Substitutions in an antibody Fv against an AraC/XylS-type protein

The target is an AraC/XylS-type helix-turn-helix domain-containing protein from an unclassified member of the Acidobacteriota, and the sequence may cover just one domain. The site is mostly helical, with hydrophobic patches bordered by charged residues.

Target sequence: MKITDFIDNHPGKVDCNLDNICKQLGLALSGRQARRVFRRAMRIGFKEYLKKSRLAFAAEQLKKTTTVPIKAIAADAGYERTAEFGRSFKSLFLLSPTEFRAVWRQNKRAA

Starting Fv: VH: QVQLVQSGPEVKKPGASVKVSCKASGYNFLFYPISWVRQAPGQGLEWLGWILPYKGNTNYAQKFQGRVTMTTDTSTSTASMELRSLRSDDTAVYYCARDRPLSLPLPGLSPAGTFDPWGQGTLVTVSS VL: DIQMTQSPVSLSASVGDRVTITCRASQSINIVLNWYQQKPGRAPKLLIYYSSRLQTGGPSRFSGRGSETEFSLTISSLQPEDFATYYCQQGFSDPWTFGQGTKLEIK

Predicted starting complex, target first:
Amino acid sequence: MKITDFIDNHPGKVDCNLDNICKQLGLALSGRQARRVFRRAMRIGFKEYLKKSRLAFAAEQLKKTTTVPIKAIAADAGYERTAEFGRSFKSLFLLSPTEFRAVWRQNKRAA
Amino acid sequence: QVQLVQSGPEVKKPGASVKVSCKASGYNFLFYPISWVRQAPGQGLEWLGWILPYKGNTNYAQKFQGRVTMTTDTSTSTASMELRSLRSDDTAVYYCARDRPLSLPLPGLSPAGTFDPWGQGTLVTVSS
Amino acid sequence: DIQMTQSPVSLSASVGDRVTITCRASQSINIVLNWYQQKPGRAPKLLIYYSSRLQTGGPSRFSGRGSETEFSLTISSLQPEDFATYYCQQGFSDPWTFGQGTKLEIK
Repeated sequence: MKITDFIDNHPGKVDCNLDNICKQLGLALSGRQARRVFRRAMRIGFKEYLKKSRLAFAAEQLKKTTTVPIKAIAADAGYERTAEFGRSFKSLFLLSPTEFRAVWRQNKRAA
Repeated sequence: QVQLVQSGPEVKKPGASVKVSCKASGYNFLFYPISWVRQAPGQGLEWLGWILPYKGNTNYAQKFQGRVTMTTDTSTSTASMELRSLRSDDTAVYYCARDRPLSLPLPGLSPAGTFDPWGQGTLVTVSS
Repeated sequence: DIQMTQSPVSLSASVGDRVTITCRASQSINIVLNWYQQKPGRAPKLLIYYSSRLQTGGPSRFSGRGSETEFSLTISSLQPEDFATYYCQQGFSDPWTFGQGTKLEIK
């Protein structure tokens, strides 16, 4: 499904409107048709997939940076409320965002 | 409830192949890796590799590279592991297990290796 | 590969005893250490994850601690159903590896 490739490249900045995504990809589908096709292929609704993709994007960013505030990473992943981000993140990754970063951050050695 | 149910026991001769299946239920099969782990009689646990059903990407332990193939059938929520060129020391109980933290195929994001739940195990006996 | 070494390999204890099993990693794994319980003829069962977090539904008499390279699992008051082999496993760096196991026998 090419919609998932589009989302995976821009998870925090993707408009939730499937009509717009279909137009950008040149697909001749209404938003309703696209949601139905998506649910059959992925066995999950488009909104729920988008939430998971945003959380996975945030996890990747947490591993790459040590100084960017959690609030900023949540916002960049498309979350308006940091508390909602934190609960959803912990539910999927078993650690809070702060804990996840502390455990999995990339270490850099100074030359 | 999250369950992994495996295929029944197998008896094989050296040089043959075996395919063990693992049917998942109770969660979205696409987004959590399935790992395979074996246990020889009276011995400890040895990880063979994982597969992520979402795009079918795999990571095999170096010891099993070239002898193992892991696949999934998303329509039946079934993972399979095939081990080829069997030897007597491949006799073991083979387990599938779900890697519990979410995993999607994004750059730099990898499975965390926390196994819950496990399948019931499949005994594979390799004897002449 | 990260080697996981458990101690002791086996131990016998009485119901009601406090027992501690240790696990050492050959290099730092931060807190990414899981403990599994395996009863004879059964699959392993997740008991502790991220060093100290009790899996949902697990008995509160089980606790874990440690970070970096030194970890332990403690059973505060041993029960007859705790007869099992216990394995630590690191999930920090693939290949994911297990300790050799600790067989706990009830006197």

Nothing here rests on a measured affinity, as structures and outcomes alike are computed predictions. HC and LC mark the binder's heavy and light chains, each numbered sequentially rather than by an antibody scheme.

At the start, CDR-H1 and H2 sit around target Met42 and Tyr49, the long CDR-H3 lies along the helix bearing target Lys52 and Ala56, and the LC covers target Leu94, Val103 and Trp104. Each step modifies the incumbent, the best design so far, and is compared with it.

Step 1. LC F92Y adds a hydroxyl to a CDR-L3 ring resting against target Trp104. The ranking is essentially unchanged, and the starting design stays. Tyrosine keeps the same contact, so the hydroxyl seems to add little.

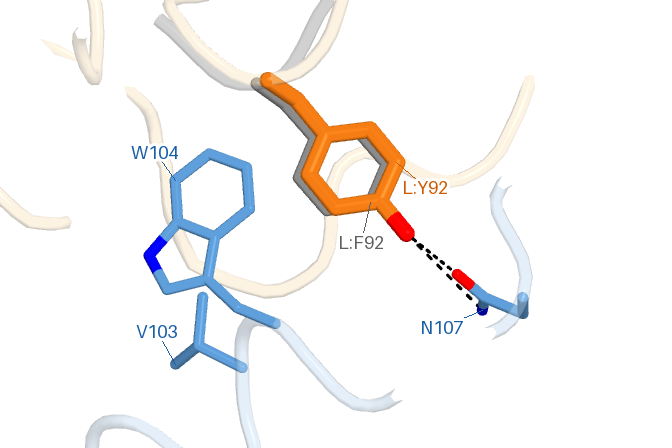
LC F92Y beside target Val103, Trp104 and Asn107, with the old side chain gray, the new one orange and target residues blue. Throughout, dashed lines are the polar contacts of just the one model drawn; the discussion ignores those that don't recur across predictions.

Step 2. HC L106I+S110W alters CDR-H3, where the leucine lies against target Asp8 and Ala56 and the serine grazes target Lys63. The predicted effect is strongly negative, and the pair is dropped. The Fv can no longer be placed reliably. A bulky tryptophan or a beta-branched isoleucine could distort the loop, but their effects cannot be separated.

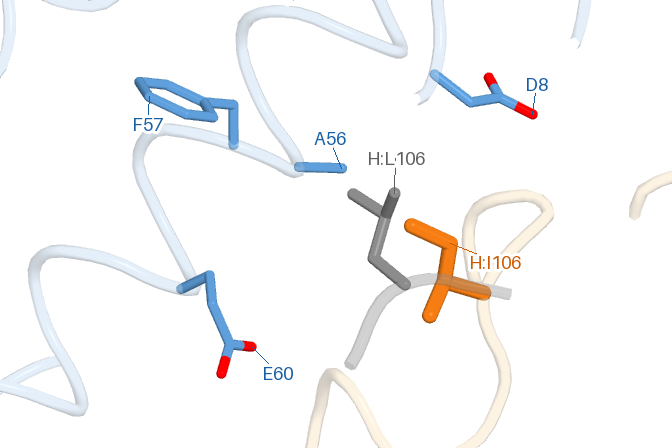
HC L106I with target Asp8, Ala56, Phe57 and Glu60.

Step 3. HC R100L+L106P replaces a CDR-H3 arginine lying against target Leu94, together with that same leucine over target Asp8 and Ala56. The variant ranks higher and becomes the incumbent. HC Leu100 still meets target Leu94, HC Pro106 only brushes target Asp8, and HC Tyr54 loses its hydrogen bond to target Thr4. These contacts do not explain the gain. Leucine may suit its nonpolar neighbour better, or proline may steady the loop.

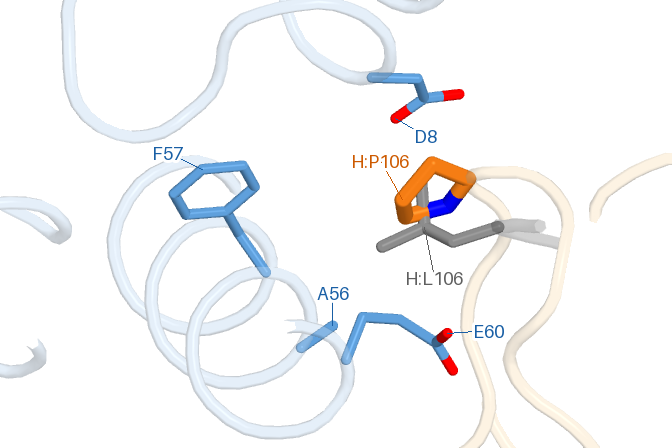
HC L106P with target Asp8, Ala56, Phe57 and Glu60.

Step 4. HC F31D puts aspartate in place of a CDR-H1 ring nestled among target Met42, Ile44 and Tyr49. This is a much poorer predicted binder and is set aside. No dependable arrangement of the complex emerges, probably because a short, charged side chain cannot replace the ring's packing and is costly to bury in a hydrophobic patch.

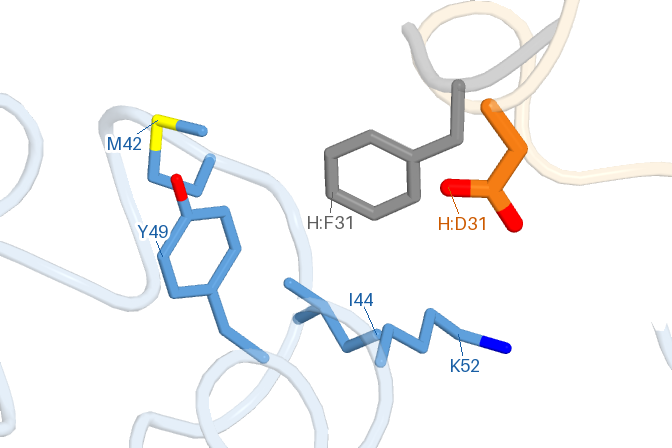
HC F31D, laid onto the earlier design's pose, with target Met42, Ile44, Tyr49 and Lys52.

Step 5. HC K55L + LC V32Y changes a CDR-H2 lysine that forms salt bridges with target Asp5 and Asp8, and a CDR-L1 valine touching target Trp104. The pair ranks far lower, so the incumbent stands. The docking is too uncertain to read contacts from. Lost charge pairing, crowding by the tyrosine, or both could be responsible.

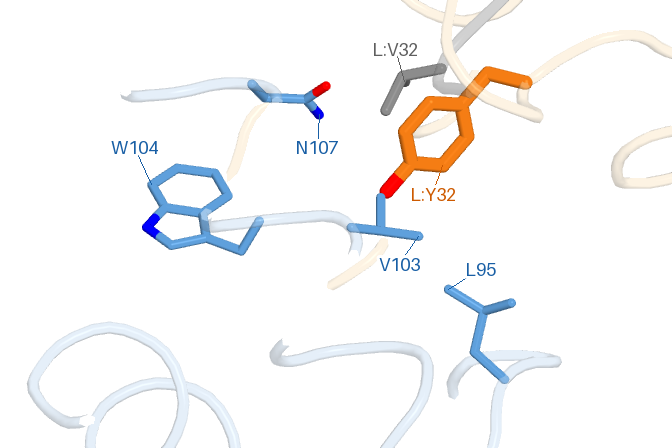
LC V32Y with target Leu95, Val103, Trp104 and Asn107.

Step 6. HC T114I changes a CDR-H3 threonine with no consistent target contact. The predicted effect is positive, and the substitution is carried forward. The isoleucine just reaches target Leu94. HC Pro101 takes over packing against target Phe93 from HC Leu102, which also loses its backbone hydrogen bond to target Leu92. With so little direct contact, the benefit may come from how the loop settles.

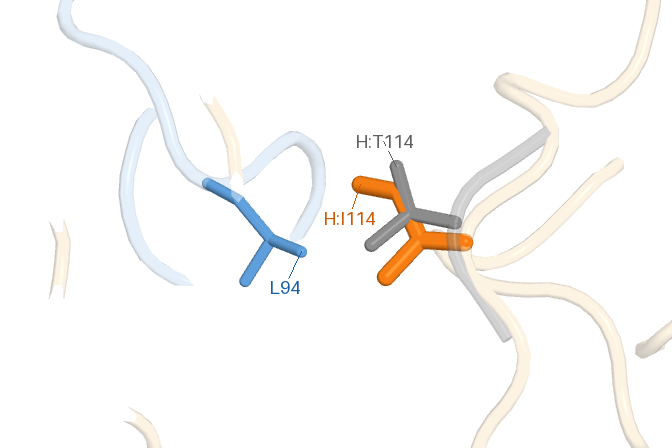
HC T114I with target Leu94.

Step 7. HC P111G swaps proline for glycine at a CDR-H3 position that does not engage the target. It ranks about level and is not kept. Glycine makes no lasting contact either, and two hydrogen bonds disappear: HC Leu109 backbone to target Glu60, and LC Arg53 to the backbone of target Leu94. Neither they nor this proline's rigidity appear essential.

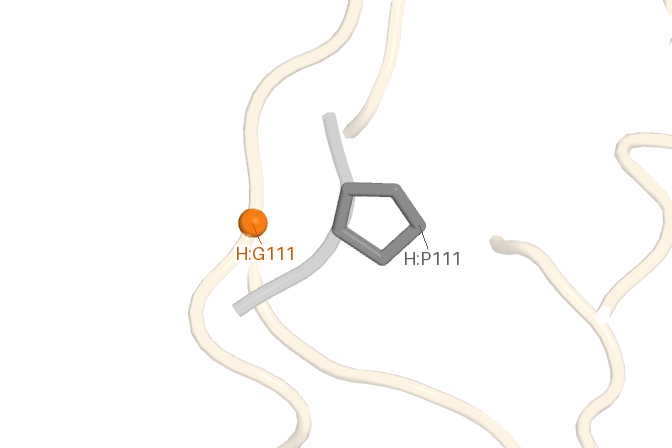
HC P111G, with no target residue near enough to draw.

Step 8. HC P111G + LC S51A combines that substitution with one in CDR-L2, where the serine likewise has no regular partner on the target. The predicted effect is neutral, leaving the incumbent in place. Neither new residue engages the target, and the bond from HC Leu109 to target Glu60 is again lost. The serine hydroxyl seems dispensable.

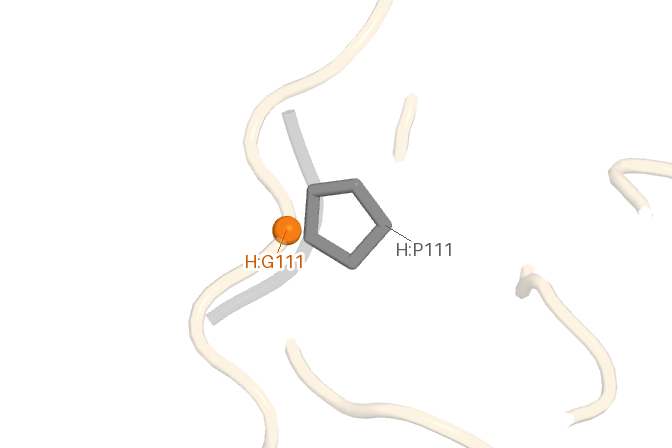
HC P111G in the paired variant, with no target residue within drawing range.

Step 9. HC Y54G + LC G91N removes a CDR-H2 tyrosine that, in the current incumbent, hydrogen-bonds to target Thr4 and Tyr49 and leans on target Met42. It also enlarges a CDR-L3 glycine that skims target Trp104. The ranking hardly moves, and neither is adopted. HC Gly54 loses the tyrosine's contacts, while LC Asn91 still only skims the tryptophan. Contacts from HC Pro101 to target Phe93 and from LC Arg53 to target Leu94 also go. These losses leave the tie unexplained: the tyrosine may matter less than it appears to, or the asparagine may compensate.

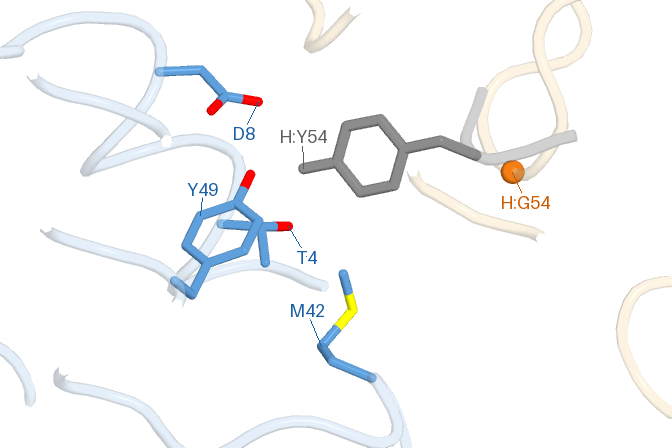
HC Y54G with target Thr4, Asp8, Met42 and Tyr49.

Step 10. HC L30I + LC V32Y changes a CDR-H1 leucine lying against target Met42 and Arg43, along with the valine beside target Trp104. The result is a far poorer predicted binder and is discarded. Its position on the target is unresolved. Both variants with LC Tyr32 fall sharply, suggesting too little room for the ring, although that substitution is never tested alone.

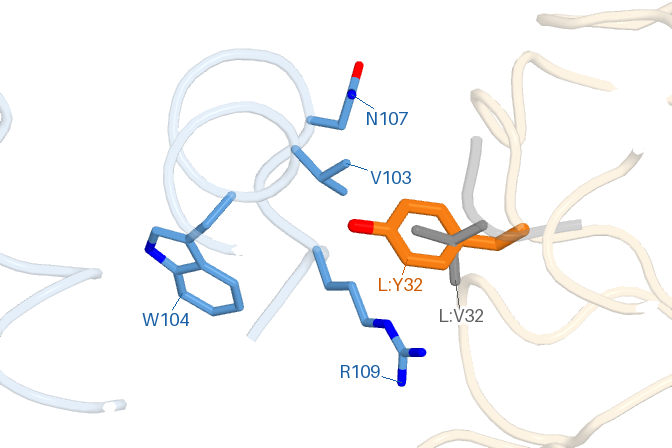
LC V32Y with target Val103, Trp104, Asn107 and Arg109.

Step 11. HC P107Y+S110G replaces two CDR-H3 residues in glancing contact with target Glu60 and Lys63, respectively. This is a better predicted binder and takes over as incumbent. HC Tyr107 only grazes target Ala56, HC Gly110 has no persistent contact, and HC Leu109 loses its bond to target Glu60. The contacts offer no clear explanation. Removing a proline and adding a glycine may let the loop adopt a better-fitting shape.

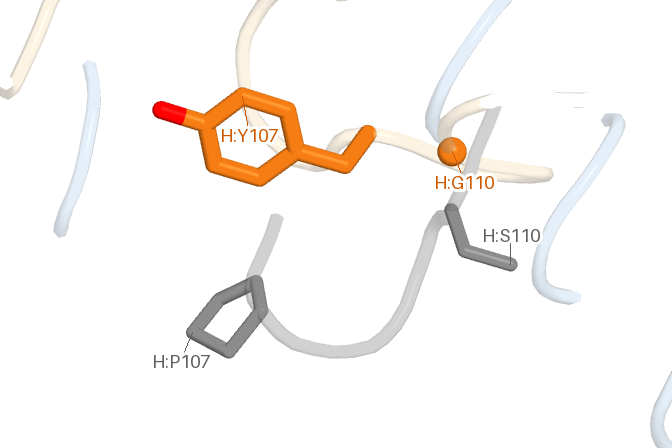
HC P107Y+S110G, with the old binder laid onto the new pose and no target residue near enough to draw.

Step 12. LC N30L replaces a CDR-L1 asparagine that hydrogen-bonds to the backbone of target Ala102 and rests on target Val103. It ranks lower and is rejected. Leucine keeps the valine contact, and HC Tyr107 gains one with target Pro11. The likely cost is the hydrogen bond, which a hydrocarbon side chain cannot make.

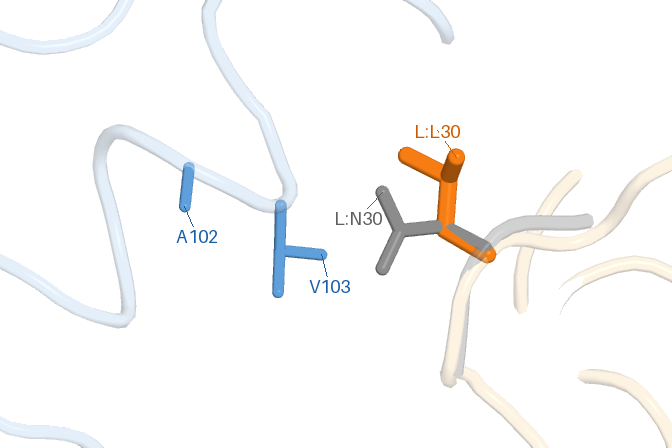
LC N30L with target Ala102 and Val103.

Step 13. HC G108S + LC N30F changes the same asparagine and a CDR-H3 glycine whose backbone hydrogen-bonds to target Lys63. Here the predicted effect is negative, and the incumbent holds. Both positions lose their hydrogen bonds, though LC Phe30 spreads over target Ala102, Val103 and Gln106. HC Lys55 gains a salt bridge to target Asp5, and HC Tyr107 settles against target Ala56. LC Val32 shifts to target Val103, and both it and LC Phe92 leave target Trp104. As in step 12, extra packing apparently cannot replace the asparagine's polar contact.

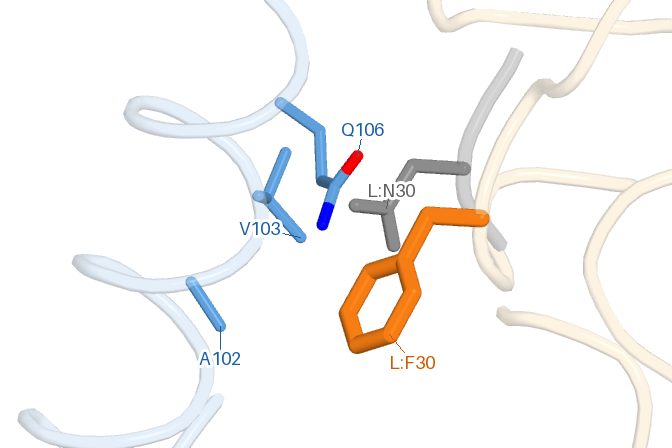
LC N30F with target Ala102, Val103 and Gln106.

Step 14. HC F29Y+G108S pairs that glycine substitution with a change to a CDR-H1 ring at the fringe of target Arg43. Predicted binding is about the same, so the incumbent remains. The tyrosine stays equally peripheral, while HC Ser108 brushes target Ala56 and lacks the bond to target Lys63. Serine thus seems tolerated, which points to LC N30F as the likelier cause of the drop in step 13.

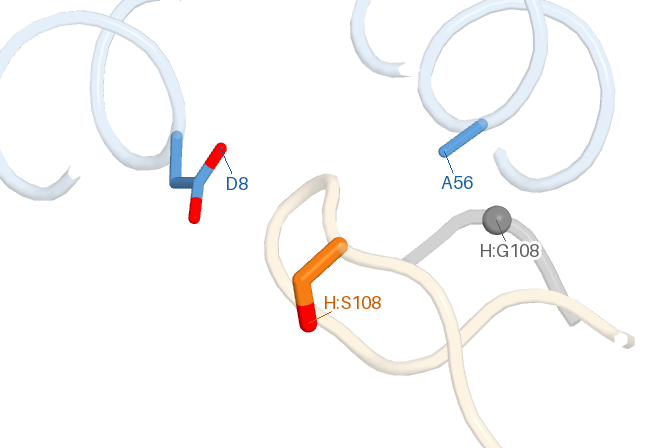
HC G108S, with the old binder laid onto the new pose, near target Asp8 and Ala56.

The best design is the incumbent from step 11, carrying HC R100L+L106P+P107Y+S110G+T114I, all in CDR-H3. It ranks far higher than the start, and its interface is predicted with confidence.

Final Fv: VH: QVQLVQSGPEVKKPGASVKVSCKASGYNFLFYPISWVRQAPGQGLEWLGWILPYKGNTNYAQKFQGRVTMTTDTSTSTASMELRSLRSDDTAVYYCARDLPLSLPPYGLGPAGIFDPWGQGTLVTVSS VL: DIQMTQSPVSLSASVGDRVTITCRASQSINIVLNWYQQKPGRAPKLLIYYSSRLQTGGPSRFSGRGSETEFSLTISSLQPEDFATYYCQQGFSDPWTFGQGTKLEIK

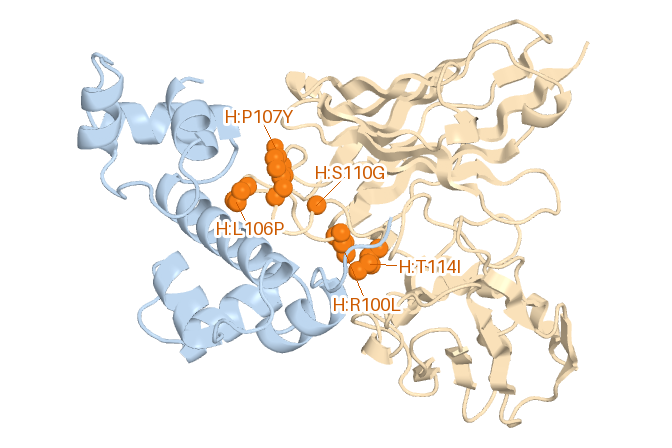
The whole final complex, with the target pale blue, the binder pale orange and side chains that differ from the start as orange spheres.

For this target, the predictions favor nonpolar packing with well-placed polar partners at the edges. The clearest preferences come from single substitutions: the ring of HC Phe31 against target Met42 and Tyr49, and the amide of LC Asn30 at the backbone of target Ala102. Paired substitutions suggest, less firmly, keeping a compact LC Val32 beside target Trp104 and a positive HC Lys55 opposite target Asp8.

CDR-H3 carries the middle of the modelled interface. HC Leu102 and Leu104 meet target Lys52, HC Pro106 now fits against target Pro11, Ala56 and Phe57, and HC Leu109 reaches target Phe100 and Trp104. The favored loop also has aliphatic residues at HC 100 and 114, tyrosine at HC 107 and glycine at HC 110, though only the isoleucine at HC 114 earns individual credit. The predictions argue against an acid at HC 31 and hydrophobic replacements at LC 30, and probably against bulky aromatics at LC 32 or HC 110.